Scientist: A phenylalanine on a helix marks this site, with a valine, an arginine and several loop residues nearby. The target is a pyridoxamine 5'-phosphate oxidase family protein, and the binder is a nanobody, numbered sequentially rather than by an antibody scheme.

Target sequence: MNELAKEILDTVEVGALATVNADRTPLVTPLHFARLDDSIIWISEPTARHSVNAFRSGKAEFVVWDDKKRAVFLKTNVAEVSESEKEAAMAAYKKKLPSFMPRCQNPQLYVAPIGKLDEKTTTGNWLHFIA

Starting nanobody: DVQLQASGGGSVQAGGSLRLSCVASQNPSSFSWSGWYRQVPGSQRERVALIGKDVIAYAGSVEGRFTISRDNAKNSIYLQMNNLKPEDSAVYYCRAYLGTDYWGQGTQVTVSS

Predicted structure:
């Protein structure tokens, strides 16, 4: 994986998830997230609007940026973390975010692959990935 | 402990309809949410439909063709599948969440062209 992307994804705690509502209007949701291998993971209610949007389309975009003008953009797919991977995903989440507890009554783990660096859209320290 | 039993699968021609049933061991209104998922051999289980207290959601590939519902008096969650396509062929599983996940046994749906 690209080393700058890894640094940004492992350091910055909150990114913005872009999804599309049923009426085709945009929704942007700030999310605490962690990296597990070549994916990002987060916890949300499955009935939350961004979760419902991703359930419908299977698609999202995600951006995370730091205070040094560096950013990671993901054009990606959203899935639920499989049963076999839930322990590893939760461990990665707690390791990165030891003090954060999501406010979910019915928490579900979600996963989105980071994908491959898209050299056509990447400029300088604004790294674009397509899953 | 929650137990779920899925049924109603079968073979149909493209364009046909099937209704899947999932009988739960308790009233489905007690679940935080419920849903239907499907799996073809060699692939991961994928979402189909979700029903919660104030929300219903569908995968885009089935929206307009499939309808999730529940009948609390019969402890049942349904998936009405209309205008079936060969790509809908899969094993279908019902799912319920109440503090943890519960899954039914699968029911096979086969759609021939």
């Amino acid at each position: 994986m690209n080393e700058l992307a890894k640094e940004i994804l492992d350091t910055v705690e909150v990114g913005a998830l872009a999804t599309v509502n049923a009426d085709r209007t945009p929704l942007v949701t700030p999310l605490h997230f962690a990296r597990l291998d070549d994916s990002i993971i987060w916890i949300s209610e499955p009935t939350a609007r961004h979760s419902v949007n991703a359930f419908r389309s299977g698609k999202a975009e995600f951006v995370v940026w730091d205070d040094k003008k560096r950013a990671v953009f993901l054009k990606t797919n959203v899935a639920e973390v499989s049963e076999s991977e839930k322990e590893a995903a939760m461990a990665a989440y707690k390791k990165k975010l030891p003090s954060f507890m999501p406010r979910c009554q019915n928490p579900q783990l979600y996963v989105a692959p980071i994908g491959k660096l898209d050299e056509k859209t990447t400029t300088g320290n604004w790294l674009h990935f397509i899953a | 402990d929650v137990q779920l039993q899925a049924s109603g699968g079968g073979s149909v021609q493209a364009g046909g309809s099937l209704r899947l049933s999932c009988v739960a061991s308790q009233n489905p209104s007690s679940f935080s949410w419920s849903g239907w998922y499907r799996q073809v051999p060699g692939s991961q289980r994928e979402r189909v439909a979700l029903i919660g207290k104030d929300v219903i959601a569908y995968a885009g590939s089935v929206e307009g063709r499939f309808t999730i519902s529940r009948d609390n008096a019969k402890n049942s969650i349904y998936l009405q599948m209309n205008n079936l396509k060969p790509e809908d062929s899969a094993v279908y599983y019902c799912r319920a969440y109440l503090g943890t996940d519960y899954w039914g046994q699968g029911t096979q749906v086969t759609v021939s062209s």

Colleague: Every structure and binding outcome here is a computed prediction, not a measurement. At the start, the nanobody's Arg47 and Leu50 rest against that phenylalanine, target Phe55. Its CDR1 and CDR3 loops meet target Asn106, and its framework Tyr37 hydrogen-bonds to target Glu80.

Scientist: Binder Tyr58, in CDR2, only grazes target Phe55 and Arg56. Is the interaction likely to be reinforced by Y58P?

Colleague: No, it is predicted to be severely undermined, so the starting design remains the current lead. The candidate has no reliable placement on the target. Proline restricts the backbone and removes an amide hydrogen, which may distort this stretch.

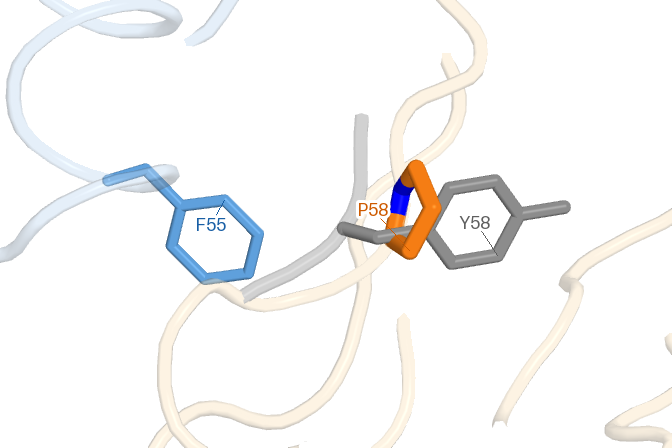
Y58P beside target Phe55, with the old side chain in gray, the new one in orange and the target in blue. These views use one predicted model apiece and draw its polar contacts as dashes; the discussion ignores those that don't recur across predictions.

Scientist: Next door, binder Ala57 lightly touches target Val52 and Phe55. Can the A57L candidate out-bind the current lead?

Colleague: No, it falls far short in the prediction and is dropped. No convincing bound arrangement emerges. Leucine may need more room than the target helix leaves.

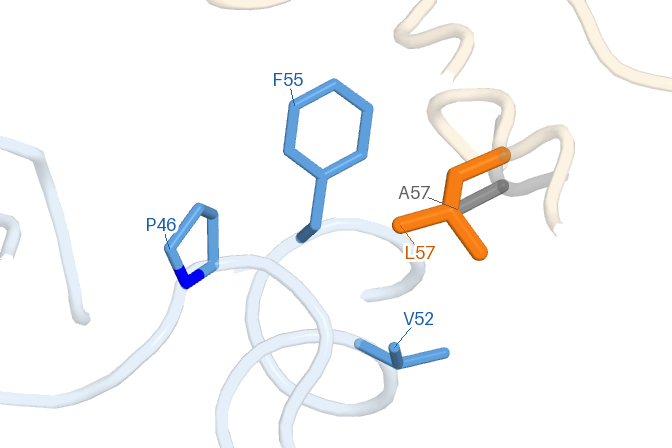
A57L with target Pro46, Val52 and Phe55.

Scientist: Binder Tyr97, in CDR3, lies against target Asn106, while Tyr58 skims the helix. How's binding affected by Y58D together with Y97L?

Colleague: Very negatively, in the prediction, and neither is kept. The nanobody's position becomes too uncertain to read contacts from. The new charge at 58, the lost ring and hydroxyl at 97, or both could be responsible.

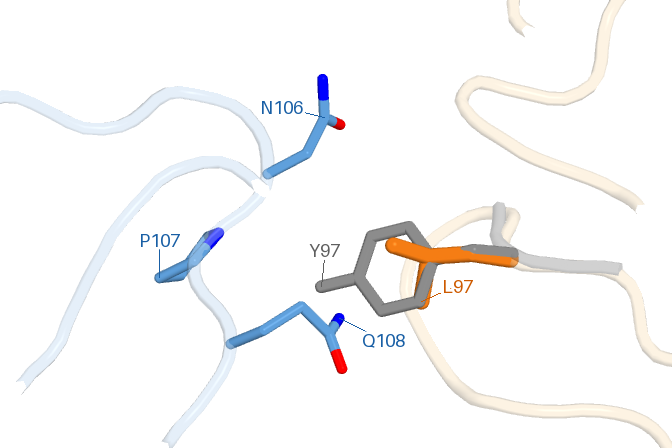
Y97L, overlaid on the earlier design's pose, with target Asn106, Pro107 and Gln108.

Scientist: Binder Trp33, in CDR1, rests on target Pro46. In CDR3, Arg95 forms a salt bridge with target Glu80, hydrogen-bonds to Gln108 and sits near the like-charged Lys86. What happens to binding if we go with W33R and R95L?

Colleague: Predicted binding gets weaker, so the pair is discarded. Arg33 keeps the Pro46 contact and hydrogen-bonds to target Asn106 and Gln108, while Leu95 makes no lasting contact. The new bonds apparently fail to offset what is lost, though neither change can be blamed alone.

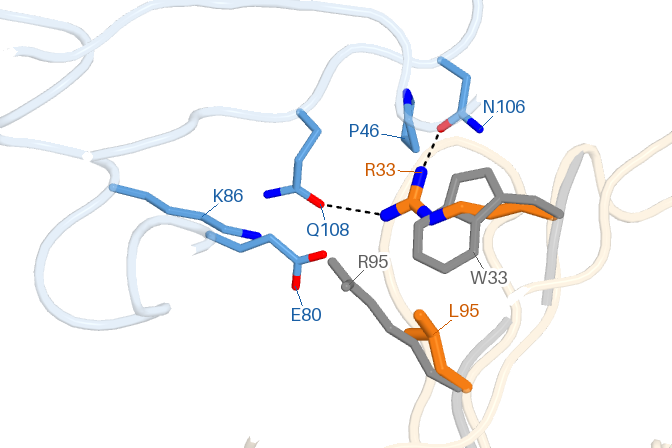
W33R and R95L with target Pro46, Glu80, Lys86, Asn106 and Gln108.

Scientist: Back to binder Tyr58 and its faint contact with target Phe55 and Arg56. Is binding worse or better with Y58M?

Colleague: Neither; it is computed to be about the same, and tyrosine stays. Methionine brushes the same residues, and binder Ala57 settles against Phe55. The ring at 58 seems dispensable.

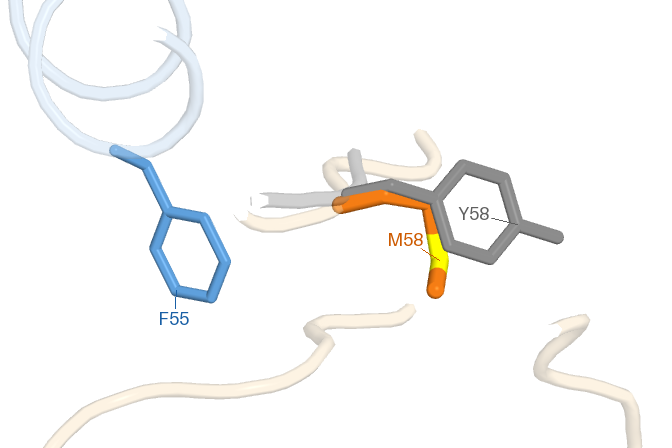
Y58M beside target Phe55.

Scientist: Binder Ala57 just reaches target Val52 and Phe55 in the current lead. Is the interaction likely to be reinforced by A57M?

Colleague: No, it is predicted to be badly undermined, and alanine stays. This candidate has no trustworthy docked position. With both branched leucine and flexible methionine faring poorly, size is the likely problem.

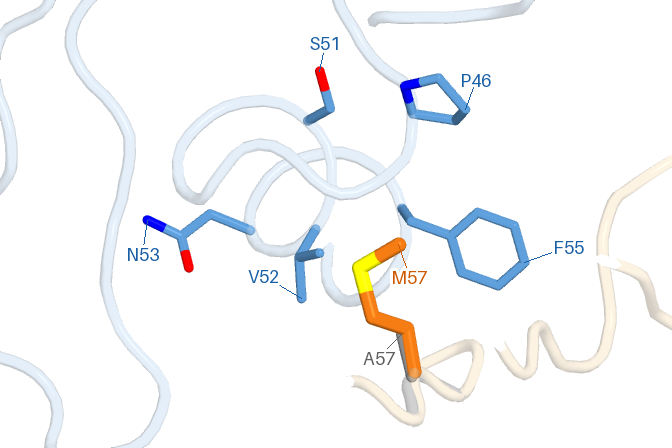
A57M, overlaid on the earlier design's pose, with target Pro46, Ser51, Val52, Asn53 and Phe55.

Scientist: Binder Trp33 sits against target Pro46. Can the W33Y candidate out-bind the current lead?

Colleague: Yes, the prediction says it can, and it becomes the current lead. Tyr33 still lies on Pro46, binder Ala57 closes onto target Phe55, and binder Arg95 is no longer near target Lys86. Aromatic rings pair well with proline, and the smaller ring may let the whole nanobody seat more comfortably.

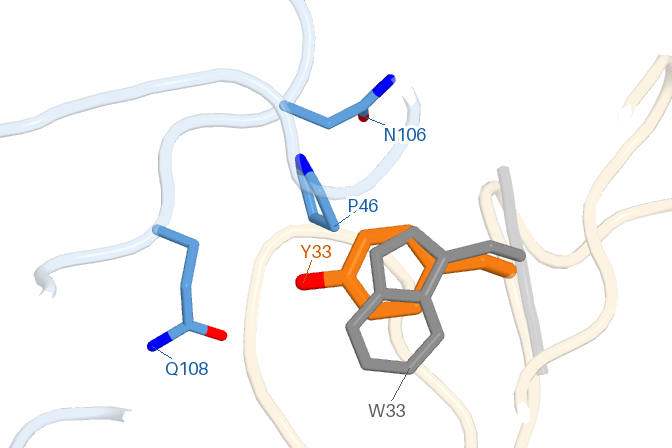
W33Y with target Pro46, Asn106 and Gln108.

Scientist: Binder Tyr97 leans on target Asn106. How's binding affected by Y97F?

Colleague: Negatively, as modelled, so the change is dropped. Phe97 still meets Asn106, and binder Val55 gains contact with target Val52, but Ala57 loses its close fit against target Phe55. Only a hydroxyl is removed, which suggests that a polar tip suits this position.

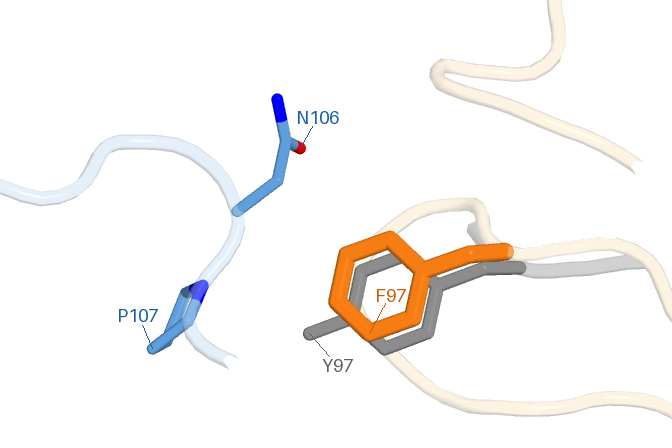
Y97F with target Asn106 and Pro107.

Scientist: In CDR2, binder Val55 nestles against target Thr47. What happens to binding if we go with V55Q?

Colleague: Predicted binding gets much weaker, and valine stays. Glutamine trades that snug contact for a hydrogen bond to the Thr47 backbone. A flexible polar side chain must give up water and freedom to make such a bond, so a compact nonpolar one may be the better bargain.

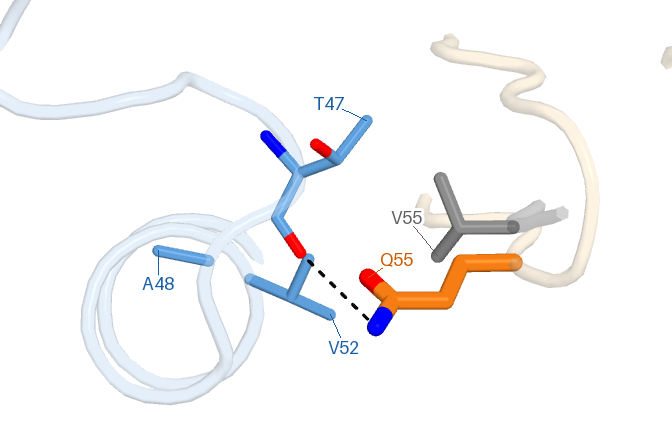
V55Q with target Thr47, Ala48 and Val52.

Scientist: In CDR3, Tyr97 contacts target Asn106, while binder Thr100 has no regular partner. Is binding worse or better with Y97R and T100R?

Colleague: Better, by the prediction, and both enter the current lead. Arg97 hydrogen-bonds to the backbone of target Pro107, Arg100 makes no stable contact, and binder Ser32 fits less closely against Asn106. The new bond may help, as may extra positive charge near the target's glutamates, but the two changes aren't separated here.

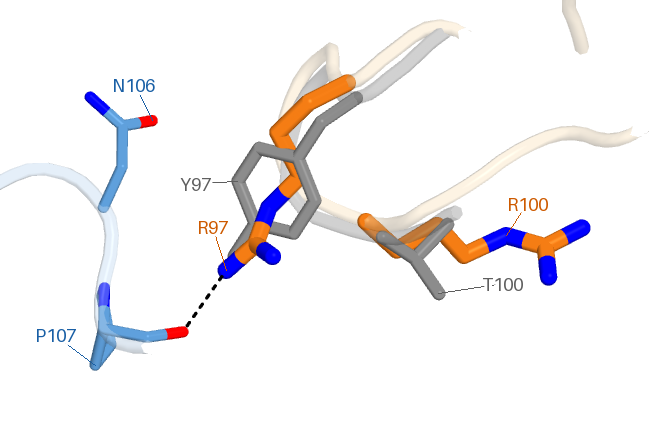
Y97R and T100R with target Asn106 and Pro107.

Scientist: Binder Asp101, also in CDR3, makes a salt bridge with target Lys86 but sits near the like-charged Glu83. Is the interaction likely to be reinforced by D101F?

Colleague: No, it is expected to be greatly undermined, so aspartate stays. Phe101 only skims target Lys86 and Gln108, and binder Arg95 loses its hydrogen bond to Gln108, although Ala57 gains contact with target Val52. Putting a nonpolar ring in place of the salt bridge probably costs more than relieving the repulsion saves.

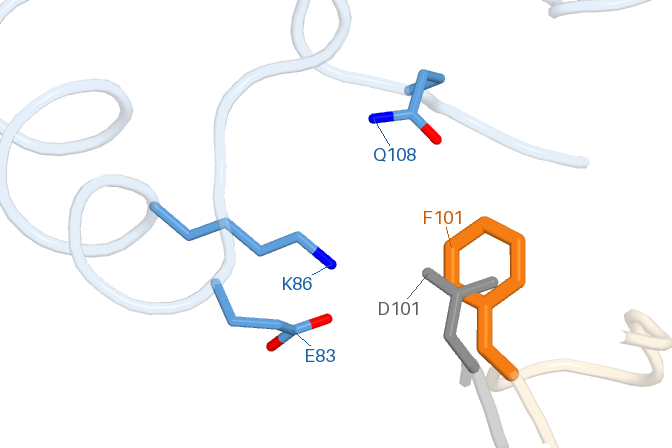
D101F with target Glu83, Lys86 and Gln108.

Scientist: Binder Gly52, in CDR2, has no consistent contact with the target. Can the G52S candidate out-bind the current lead?

Colleague: Yes, it is predicted to, and serine is carried forward. It only brushes target Thr47, so the contacts hardly explain the gain. Serine is less flexible than glycine and might steady the loop.

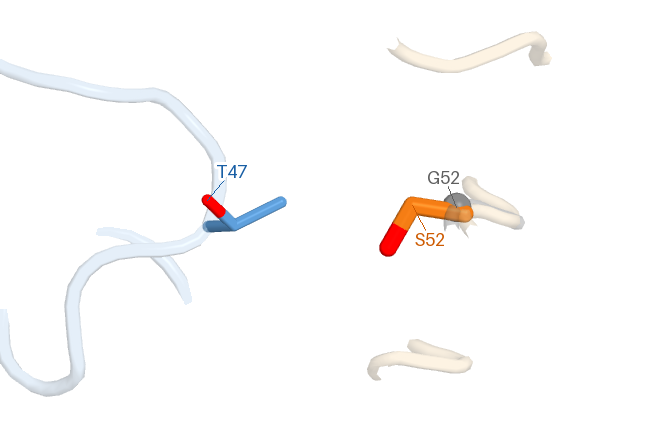
G52S beside target Thr47.

Scientist: Binder Ala59, in CDR2, makes glancing contact with target Phe55 and Arg56. How's binding affected by A59V?

Colleague: It isn't, really, in the prediction, so alanine stays. Valine touches the same pair just as lightly. Its extra bulk seems to find neither an obstacle nor a pocket.

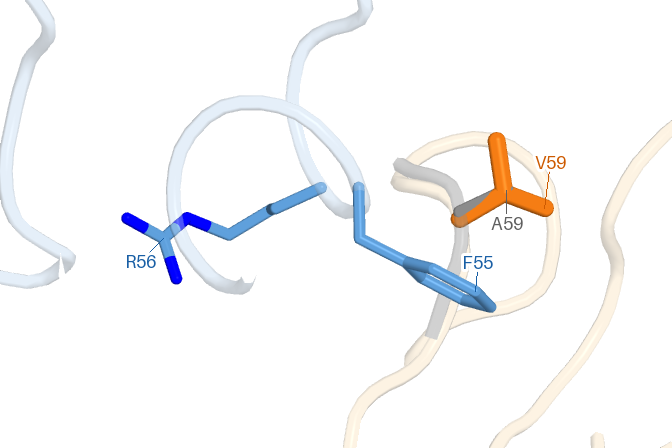
A59V with target Phe55 and Arg56.

Scientist: Binder Ser32, in CDR1, hydrogen-bonds to target Asn106. What happens to binding if we go with S32E?

Colleague: Computed binding gets much weaker, and serine is retained. Glu32 presses against Asn106 without the hydrogen bond, and binder Arg97 loses its own contact with that residue. The longer, charged side chain probably disrupts an arrangement that a small hydroxyl fits.

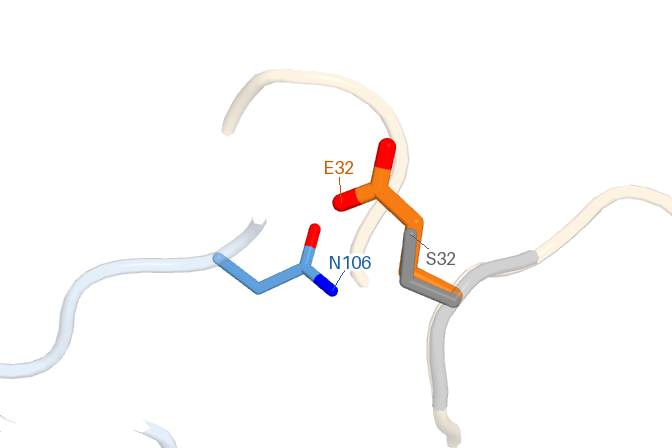
S32E beside target Asn106.

Scientist: Binder Arg97 lies along target Asn106 and bonds to the backbone of Pro107. Is binding worse or better with R97V?

Colleague: Worse, as predicted here, so arginine stays. Valine keeps the Asn106 contact, but its side chain cannot make the backbone bond, and binder Trp103 loses a hydrogen bond to target Glu83. Like Y97F, this suggests that 97 prefers reach and a polar end.

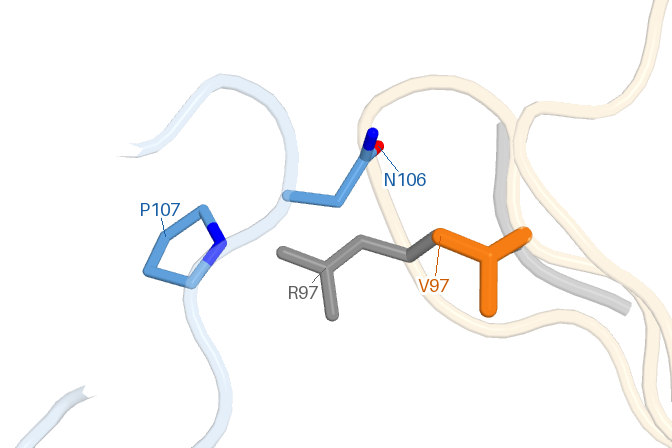
R97V with target Asn106 and Pro107.

Scientist: Binder Pro28, in CDR1, has no steady partner. Binder Arg95 pairs with target Glu80 and bonds to Gln108, with the positive Lys86 close by in the current lead. Is the interaction likely to be reinforced by P28V and R95H?

Colleague: Yes, it is predicted to be reinforced, and both are kept. Neither new residue makes a lasting target contact. Elsewhere, binder Tyr33 gains contact with target Thr47 and Asn106, and binder Gln44 with target Ser82. In exchange, binder Arg47 and Arg97 lose their hydrogen bonds to the target backbone at Phe55 and Pro107 respectively, and binder Leu50 comes off Phe55. The nanobody seems to reseat, perhaps helped by less repulsion from Lys86, but neither change can take the credit alone.

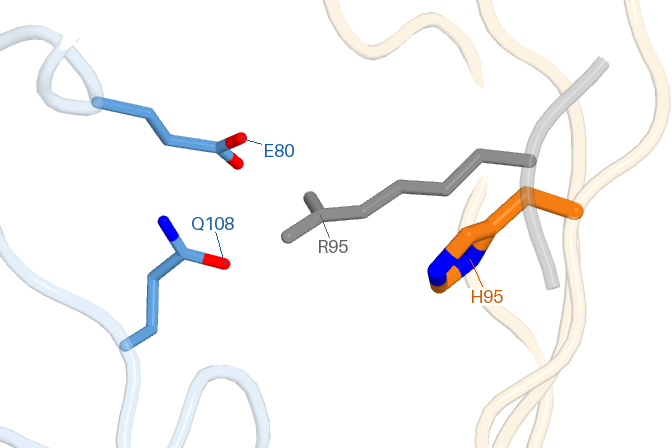
R95H with target Glu80 and Gln108.

Scientist: Binder Tyr33 now spans target Pro46, Thr47 and Asn106, and binder Arg97 also rests on Asn106. Can a candidate with Y33W and R97S out-bind the current lead?

Colleague: No, its predicted binding falls far short, and both are dropped. Trp33 keeps Pro46 and Asn106 but loses Thr47, while Ser97 scarcely reaches Asn106. Both may contribute, since the earlier single changes favor tyrosine over tryptophan at 33 and arginine over a short side chain at 97.

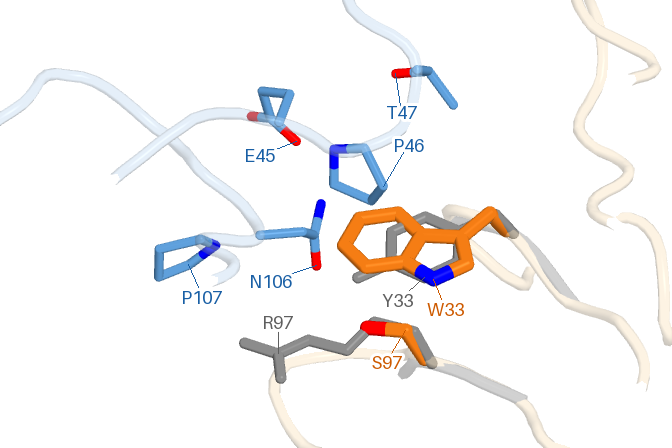
Y33W and R97S with target Glu45, Pro46, Thr47, Asn106 and Pro107.

Scientist: Binder Tyr58 still only skirts target Phe55 and Arg56. Is binding worse or better with Y58L?

Colleague: Neither; modelled binding is roughly unchanged, and the current lead stands. Leucine makes the same faint contacts, while binder Ala57 eases off target Val52. As with methionine, a sizeable uncharged side chain appears adequate here.

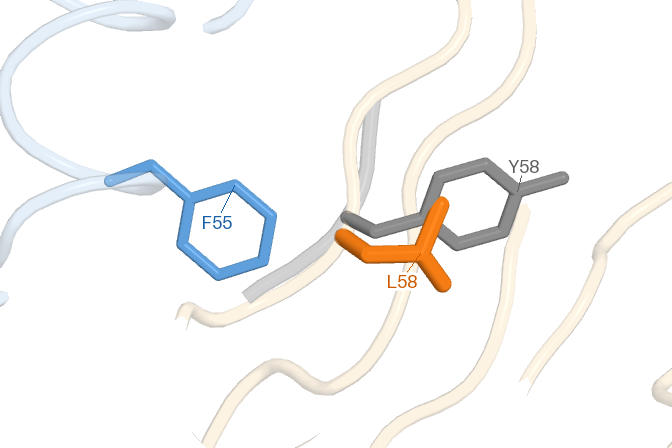
Y58L beside target Phe55.

Scientist: Which design is best overall?

Colleague: The one carrying P28V, W33Y, G52S, R95H, Y97R and T100R. It is predicted to bind far better than the start, and its interface is modelled with confidence.

Final nanobody: DVQLQASGGGSVQAGGSLRLSCVASQNVSSFSYSGWYRQVPGSQRERVALISKDVIAYAGSVEGRFTISRDNAKNSIYLQMNNLKPEDSAVYYCHARLGRDYWGQGTQVTVSS

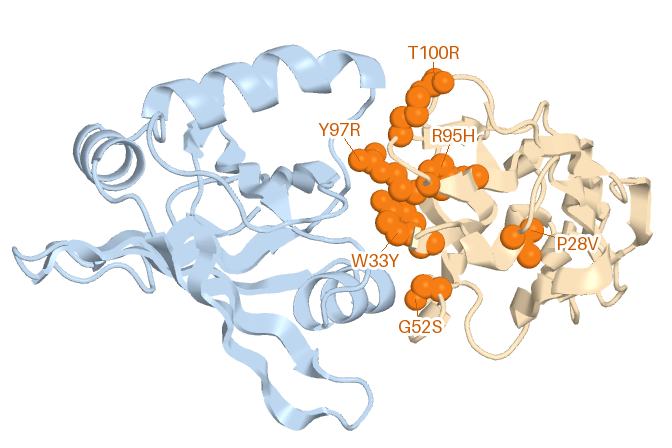
The whole final complex, with the target in pale blue, the binder in pale orange and the side chains that differ from the start as orange spheres.

Scientist: So what does this target want from a binder?

Colleague: At the target loops bearing Pro46, Thr47 and Asn106, the predictions favor tyrosine at binder position 33, which touches all three. Around it they favor a small hydrogen-bonding serine at 32, a compact valine at 55, serine over glycine at 52, and a long, polar-tipped side chain such as arginine at 97. Binder Leu50 also covers Pro46 and Thr47.

Against the helix carrying target Val52, Phe55 and Arg56, they favor a small alanine at 57, while 58 tolerates methionine or leucine and 59 tolerates valine. The binder's framework contributes too, though no candidate varies it: Arg47 lies on Phe55, Gly60 and Glu63 meet Arg56, and Tyr37, Gln44 and Arg47 make polar contacts with target Glu80. Histidine at 95, alongside valine at 28, is favored despite giving up a salt bridge.

The predictions argue against bulk at 57, proline at 58, glutamine at 55, glutamate at 32, purely nonpolar side chains at 97, and phenylalanine in place of Asp101. Overall, they seem to reward a close fit across the site more than any single added hydrogen bond.